Interviewer: The target is a BEN domain-containing protein from Cotesia glomerata: MISRKWPFFRYEVEIGHEGSGVLVSRAQWETANSRNSFQNMAVSLVSSLFENEVLLASNLRGGKSRIDKNAQRKPGLDATIISAITETVKNKFPADYKRTLFGMAINNHLTDLRRKNKVAAAAVADAAVGDEGQNQQG

The starting nanobody, numbered sequentially along its chain, is: QVQLVESGGGLVQPGGSLRLSCVDSRSISGNYMMNWYRQAPGKERELVAALISNGRTDYADSVKGRFTISRDNAKNTVYLQMRDLKPEDTAVYYCNLFLFSDPDYEPWGQGTQVTVSS

In silico complex, binder last:
Amino acid sequence: MISRKWPFFRYEVEIGHEGSGVLVSRAQWETANSRNSFQNMAVSLVSSLFENEVLLASNLRGGKSRIDKNAQRKPGLDATIISAITETVKNKFPADYKRTLFGMAINNHLTDLRRKNKVAAAAVADAAVGDEGQNQQG
Amino acid sequence: QVQLVESGGGLVQPGGSLRLSCVDSRSISGNYMMNWYRQAPGKERELVAALISNGRTDYADSVKGRFTISRDNAKNTVYLQMRDLKPEDTAVYYCNLFLFSDPDYEPWGQGTQVTVSS
Repeated sequence: MISRKWPFFRYEVEIGHEGSGVLVSRAQWETANSRNSFQNMAVSLVSSLFENEVLLASNLRGGKSRIDKNAQRKPGLDATIISAITETVKNKFPADYKRTLFGMAINNHLTDLRRKNKVAAAAVADAAVGDEGQNQQG
Repeated sequence: QVQLVESGGGLVQPGGSLRLSCVDSRSISGNYMMNWYRQAPGKERELVAALISNGRTDYADSVKGRFTISRDNAKNTVYLQMRDLKPEDTAVYYCNLFLFSDPDYEPWGQGTQVTVSS
């Protein structure tokens, strides 16, 4: 009896160039491939290929935010994965793709995730702290 | 269901100007990206300009310096100001957006024709 290797090649899609090693599930691929813009497709693939904890702690290229001068340095997202995403969206939307818009869309997504996470954390903290009566004006 | 409505197209001579409008029938708040595309007969769609909800913009190289994208939040309208128009700008222009919070929401307009004729 030949062992079953069917689930991986049936349920995974390699993105980017052949041999990239970057895989998404068939469902993740179908979602990303259904998007009508390269920016939306790119954000979908980023969400599929990185754990949420990694996204919250990273920016696209690494380094310090030029907008938030008090921000700490962040690691960049894995360049092999980002390269595969870039190749994928460029292949599907060659007349639309622009590197600057790719970066703007991804970094805006990461910033939005951090903002939402901060709001959620504050709501949990307010529920926990409101009972203790700590009166701090600052 | 919810649609964007483009207007402001027309026939213009080379070197002329037009301002396209894209009216968003919903009061869209939050985090979004809006794109202007164009498509000429027999050609692929191409992105012309983009605006992200934080105010940042970018343009295709072919229109940079000639086209300006902007938003009037009071009117829920995104504009594409086109200057120094050339025959190669002849196309149907479409606006589109997506929401980062609900990426399946990607409404399109019906398009508006721009014809630049010498």

Designer: All structures and binding changes here are a computational model's predictions, not measurements.

Interviewer: The first trial makes the nanobody swaps A50->Y and F100->R. What happens?

Designer: Predicted affinity falls sharply, and the model finds no convincing pose. Originally, A50 in CDR2 rests against target L101, while F100 in CDR3 lies on helical target residues A105, N108 and H109. Tyrosine may crowd the first site, and arginine may suit the second less than a flat ring does.

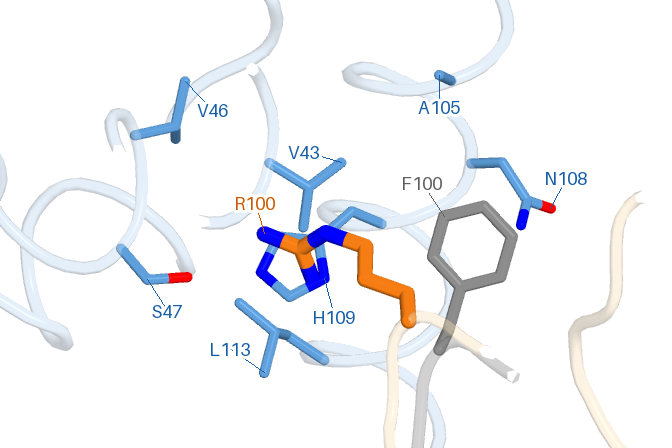
F100->R overlaid on the earlier pose near target A105, N108 and H109, with the old side chain gray, the new one orange and target residues blue. Only one of the repeated predictions is pictured each time, with dashes for its possible hydrogen bonds; the text counts only contacts that most of the models share.

Interviewer: What about N31->T with E106->S?

Designer: That is a much poorer predicted binder, and it docks differently. N31 in CDR1 hydrogen-bonds to target N108 and touches D112, whereas T31 bonds to target E14 and the G21 backbone. E106 in CDR3 hydrogen-bonds to target N40 and the N36 backbone, but S106 makes no lasting contact. Serine may be too short to hold that site.

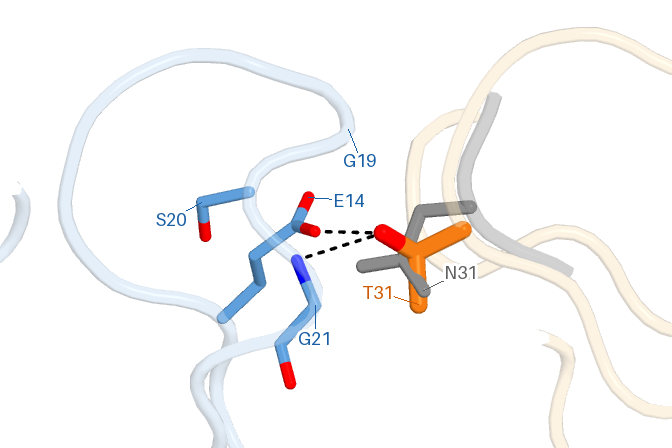
N31->T near target E14 and G21, with the old binder overlaid on the new pose.

Interviewer: And L99->R with D102->N, both in CDR3?

Designer: The pair is expected to hurt badly, leaving no reliable pose. Neither original residue has a consistent target contact, so the contacts don't explain it. Both swaps make the loop more positive and might alter its shape.

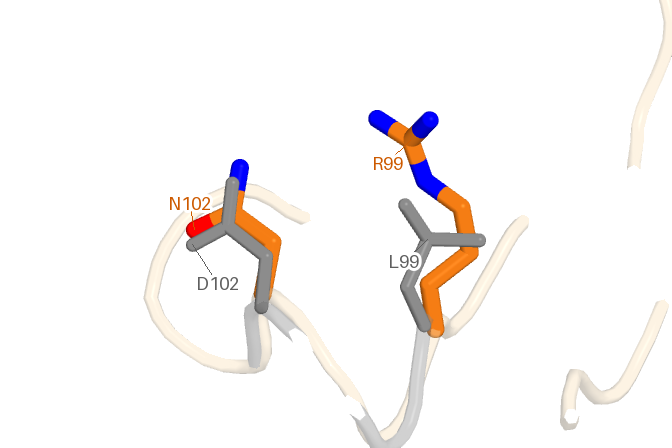
L99->R and D102->N overlaid on the earlier pose, with no target residue near enough to draw.

Interviewer: How do S101->N and E106->R fare?

Designer: They are far inferior by the score, and the docking is uncertain. S101 in CDR3 only grazes target K116, but E106 nestles against target R35, N36 and N40. Arginine would put positive charge beside R35 and replace a hydrogen-bond acceptor with a donor, a plausible source of trouble.

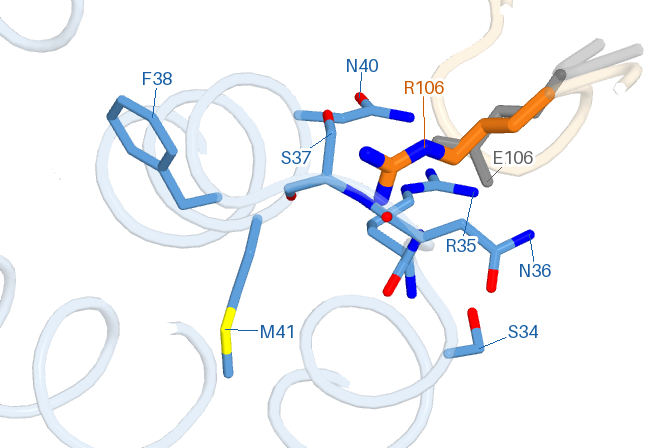
E106->R overlaid on the earlier pose beside target R35, N36 and N40.

Interviewer: Next, D58->Y and F98->Y?

Designer: These are predicted to destabilize the complex severely, with no dependable pose. D58 in CDR2 hydrogen-bonds to target T100 and touches K98 and L101. Nanobody F98, in CDR3, rests on target Q39 and N40. The first swap trades a compact acid for a bulky ring, and the second adds a hydroxyl that may not fit.

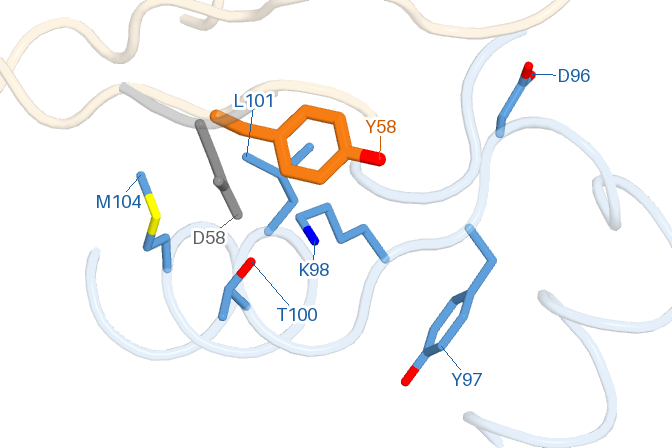
D58->Y overlaid on the earlier pose near target K98, T100 and L101.

Interviewer: What comes of N35->E with Y59->Q?

Designer: Predicted affinity drops steeply, and no clear pose emerges. N35 in CDR1 hydrogen-bonds to target Q39, while Y59 in CDR2 just brushes target K98. Glutamate is longer than asparagine, charged and unable to donate a side-chain hydrogen bond, so it may suit Q39 poorly.

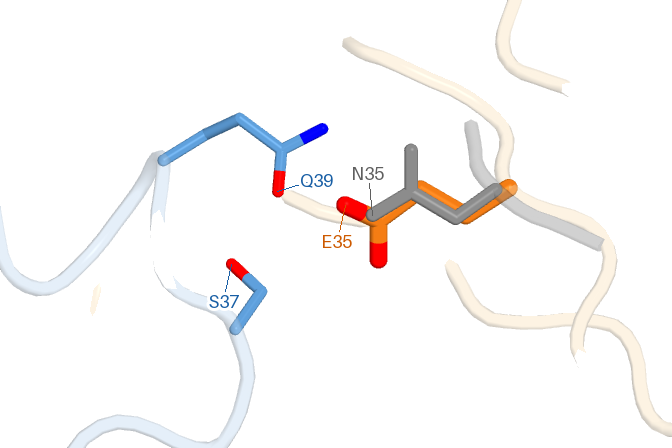
N35->E overlaid on the earlier pose near target S37 and Q39.

Interviewer: Suppose the swaps are R56->K and E106->Y?

Designer: The result is a far poorer predicted binder that the model cannot place with confidence. R56 in CDR2 leans on target M104, and lysine keeps its charge. Tyrosine at 106 is the more drastic change, putting a ring where an acid bonds to target N36 and N40, though the pairing leaves the cause open.

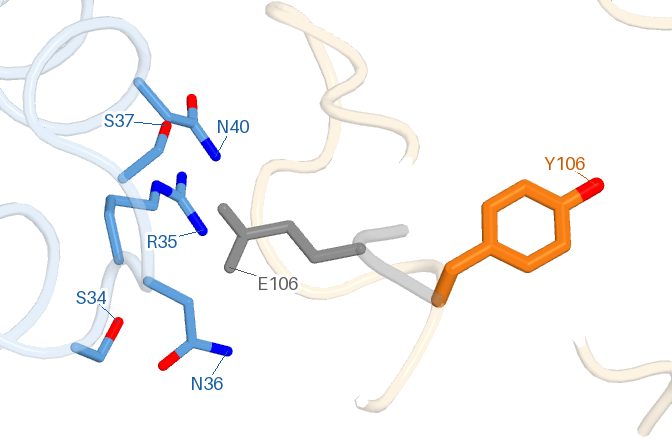
E106->Y overlaid on the earlier pose beside target R35, N36 and N40.

Interviewer: And F100->Q with D104->Q?

Designer: By the score they are much inferior, with no trustworthy pose. Glutamine at 100 removes the aromatic surface lying on the target helix. At 104, in CDR3, it removes the charge behind a salt bridge to target R35. Either loss could matter.

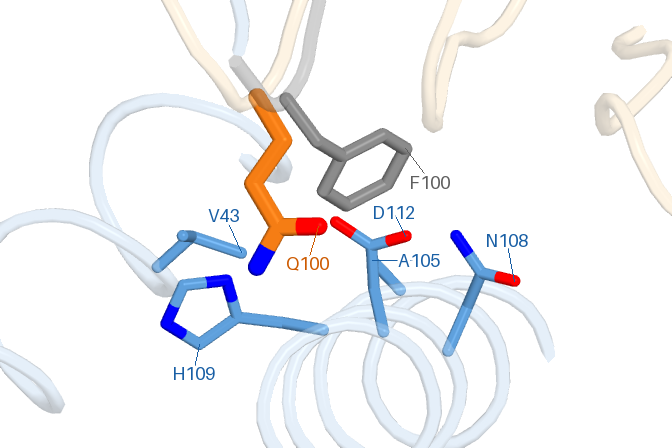
F100->Q overlaid on the earlier pose near target A105, N108 and H109.

Interviewer: What do M34->R and R56->E do?

Designer: They are expected to hurt greatly, and the placement becomes unreliable. M34 in CDR1 makes no regular target contact, but this position usually faces the nanobody's core, where arginine could disturb the fold. Glutamate at 56 reverses the charge next to target M104.

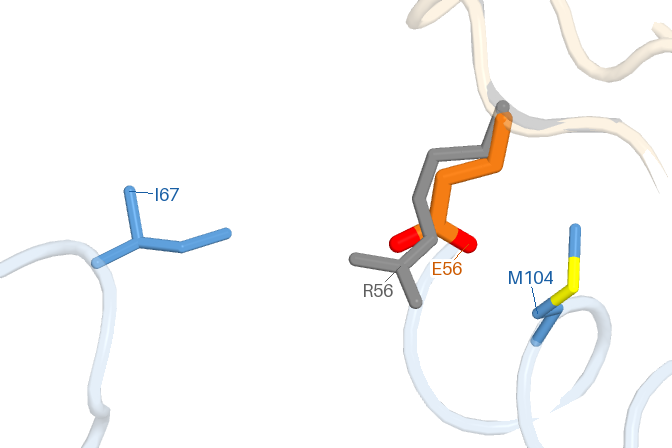
R56->E overlaid on the earlier pose near target I67 and M104.

Interviewer: How about N54->Y and S101->W?

Designer: Predicted affinity falls a long way, without a credible pose. N54 in CDR2 only skims target N108, as S101 does target K116. Large rings might crowd these edges, but such faint contacts explain little.

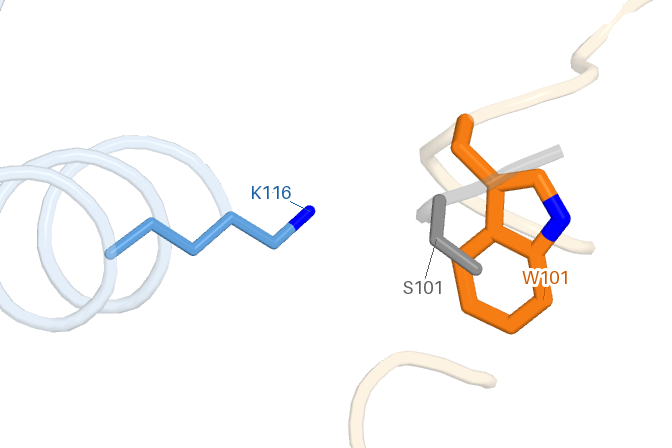
S101->W overlaid on the earlier pose near target K116.

Interviewer: Then N54->H with P103->G?

Designer: That pair is predicted to destabilize the complex strongly, and no pose is convincing. Histidine places a ring near target N108. P103 in CDR3 hydrogen-bonds through its backbone to target N40. Glycine could make the same bond, but may leave the loop too flexible to present it.

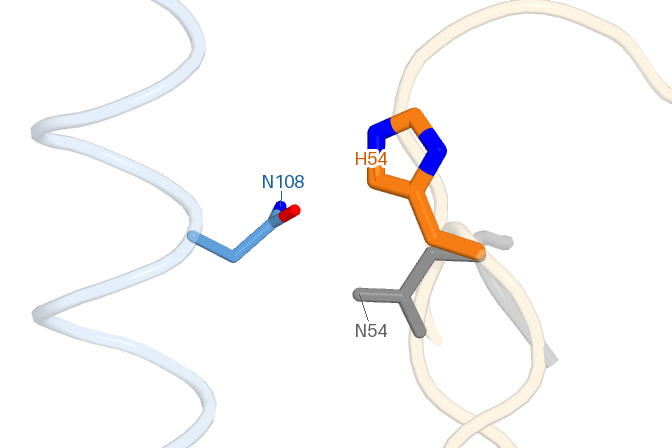
N54->H overlaid on the earlier pose near target N108.

Interviewer: And N35->E again, now with P103->A?

Designer: It is a much poorer predicted binder, again with uncertain docking. Glutamate alters the partner of target Q39, and alanine lacks the proline ring that may hold the backbone toward target N40. Both swaps could contribute.

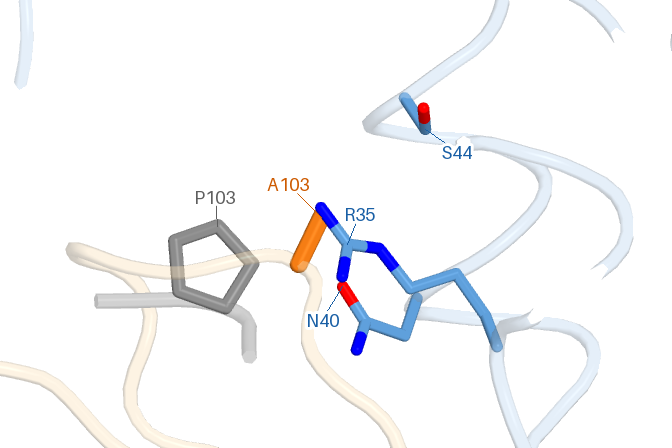
P103->A overlaid on the earlier pose near target R35, N40 and S44.

Interviewer: What follows from N31->F and D58->E?

Designer: Predicted affinity falls heavily, and the pose shifts. F31 scarcely reaches target N108, losing asparagine's hydrogen bond and its contact with D112. E58 keeps the bond to target T100 and the contact with L101, but leaves K98. Elsewhere, nanobody I52 parts from target N108, F100 from H109, and E106 loses its bond to N40. The changed side chains seem to unseat the wider interface.

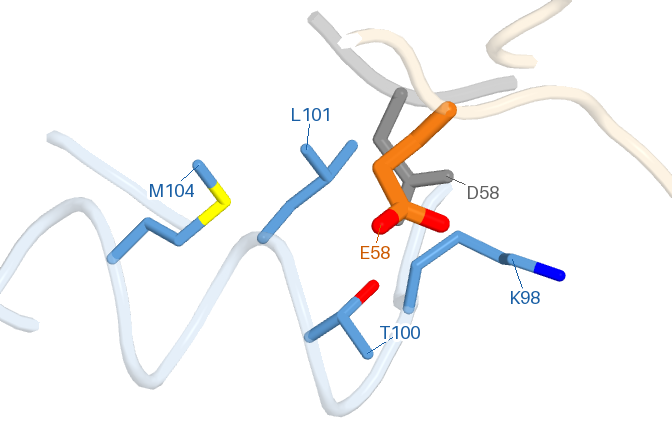
D58->E near target K98, T100, L101 and M104.

Interviewer: What about S53->K and R56->N, both in CDR2?

Designer: Predicted affinity rises, and this replaces the starting sequence as the best design so far. Position 53 has no persistent target contact before or after, and N56 touches target M104 as arginine did. The contacts don't explain the gain, and neither swap can be credited alone.

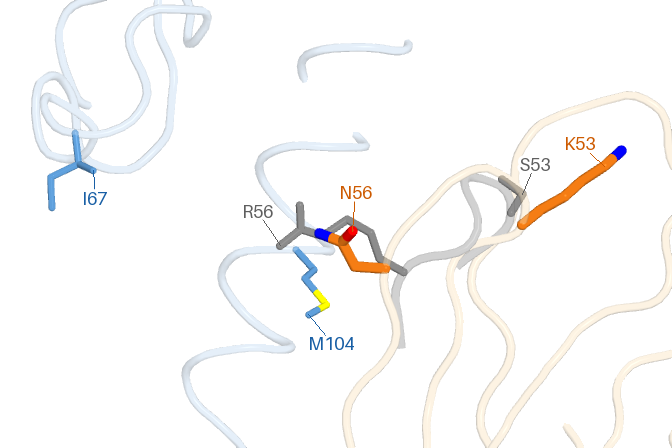
R56->N and S53->K, shown with target I67 and M104.

Interviewer: On that design, what do Y59->N and D104->E do?

Designer: They are expected to help, and both join the best design so far. Where Y59 only brushed target K98, N59 makes a backbone hydrogen bond to it. E104 gives up the salt bridge to target R35 and hardly touches it. Meanwhile, nanobody D58 gains a salt bridge to target K98, and M33 in CDR1 gains contacts with target L101 and M104. A closer fit on that side may outweigh the lost bridge.

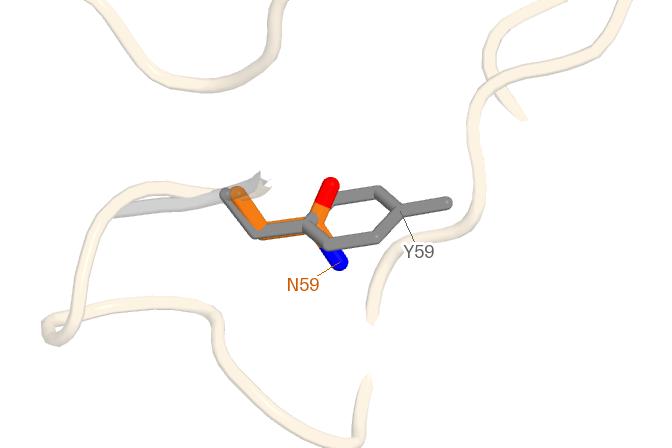
Y59->N, with no target residue near enough to draw.

Interviewer: Building on that, P103->L and E106->H?

Designer: The variant is far inferior by the score and lacks a reliable pose. In the best design so far, P103 bonds through its backbone to target N40, and E106 bonds to both N36 and N40. Leucine removes proline's constraint, while histidine probably cannot match the carboxylate's bonding geometry.

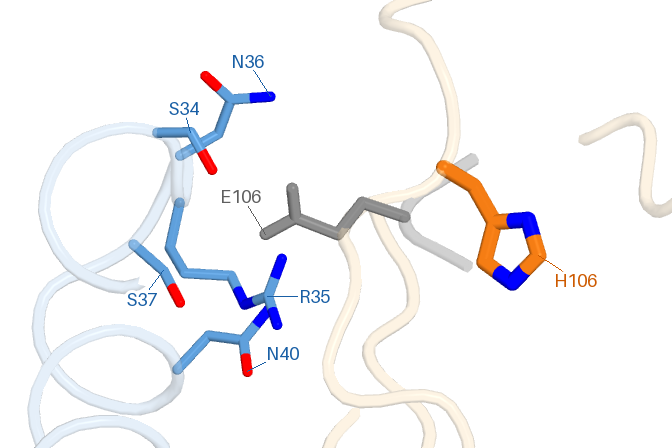
E106->H overlaid on the earlier pose beside target R35, N36 and N40.

Interviewer: And F100->Y with S101->Q?

Designer: They are predicted to destabilize the complex greatly, leaving the docking in doubt. F100 now covers target A105, N108, H109 and D112, while S101 grazes D112 and K116. Tyrosine keeps the ring, so perhaps its hydroxyl doesn't fit, or the longer glutamine is responsible.

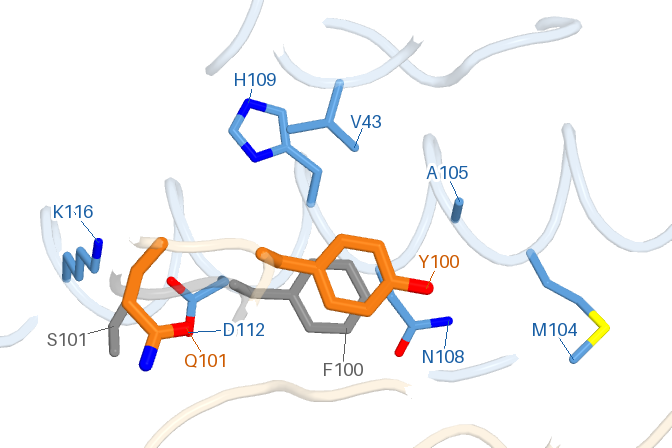
F100->Y and S101->Q overlaid on the earlier pose near target A105, N108, H109, D112 and K116.

Interviewer: What about restoring the original residues with N56->R and N59->Y?

Designer: Predicted affinity falls, though less drastically. R56 lies more fully on target M104, which N56 only grazes in the best design so far. Y59 keeps the backbone bond to target K98, so that bond doesn't require asparagine. Although nanobody E106 gains a bond to target S37, D58 loses its salt bridge to K98, M33 loses L101, and F98 loses V43. Nanobody K64 also approaches the like-charged target K98. The asparagines, singly or together, seem to help by letting other residues settle.

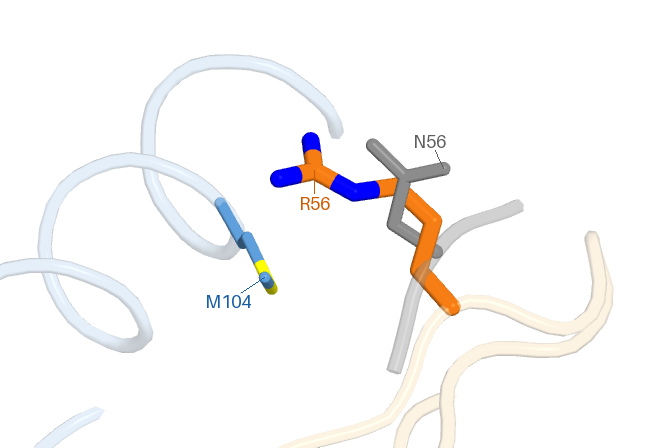
N56->R beside target M104.

Interviewer: Which design is best overall?

Designer: The one carrying S53->K, R56->N, Y59->N and D104->E. It is a better predicted binder than the start, with a confidently modelled interface: QVQLVESGGGLVQPGGSLRLSCVDSRSISGNYMMNWYRQAPGKERELVAALIKNGNTDNADSVKGRFTISRDNAKNTVYLQMRDLKPEDTAVYYCNLFLFSDPEYEPWGQGTQVTVSS

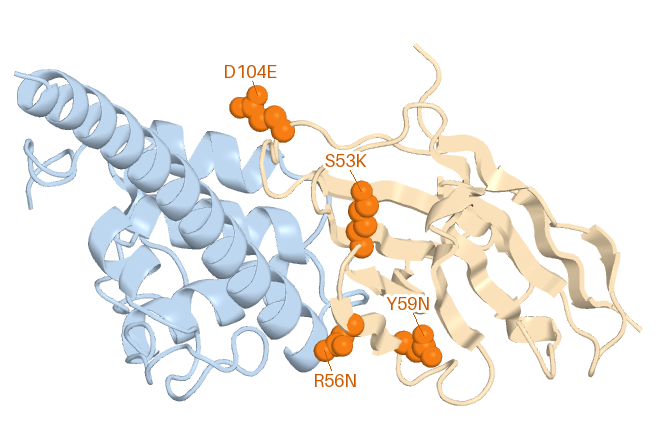
The final complex, with the target pale blue, the binder pale orange and side chains that differ from the start as orange spheres.

Interviewer: So what does this target want from a binder?

Designer: The predictions favor nonpolar side chains against its helices: nanobody M33, L47, A50 and I52 around target L101 and M104, F98 against Q39, N40 and V43, and F100 along the helix from A105 to D112.

Around these they favor well-matched polar partners. Nanobody E106 and the P103 backbone engage target N40, E106 also holds N36, and N35 bonds to Q39. The acids D58 and D61 pair with target K98, while framework R45 pairs with target D96. Asparagines at 56 and 59 are favored together over arginine and tyrosine.

They argue against replacing nanobody E106, F100, P103, N31, N35 or D58, and against adding bulk at 54 or 101. Every swap came paired with another, so these cautions are inferences. The predicted gains come with most of the central contact residues left intact and their neighbors changed.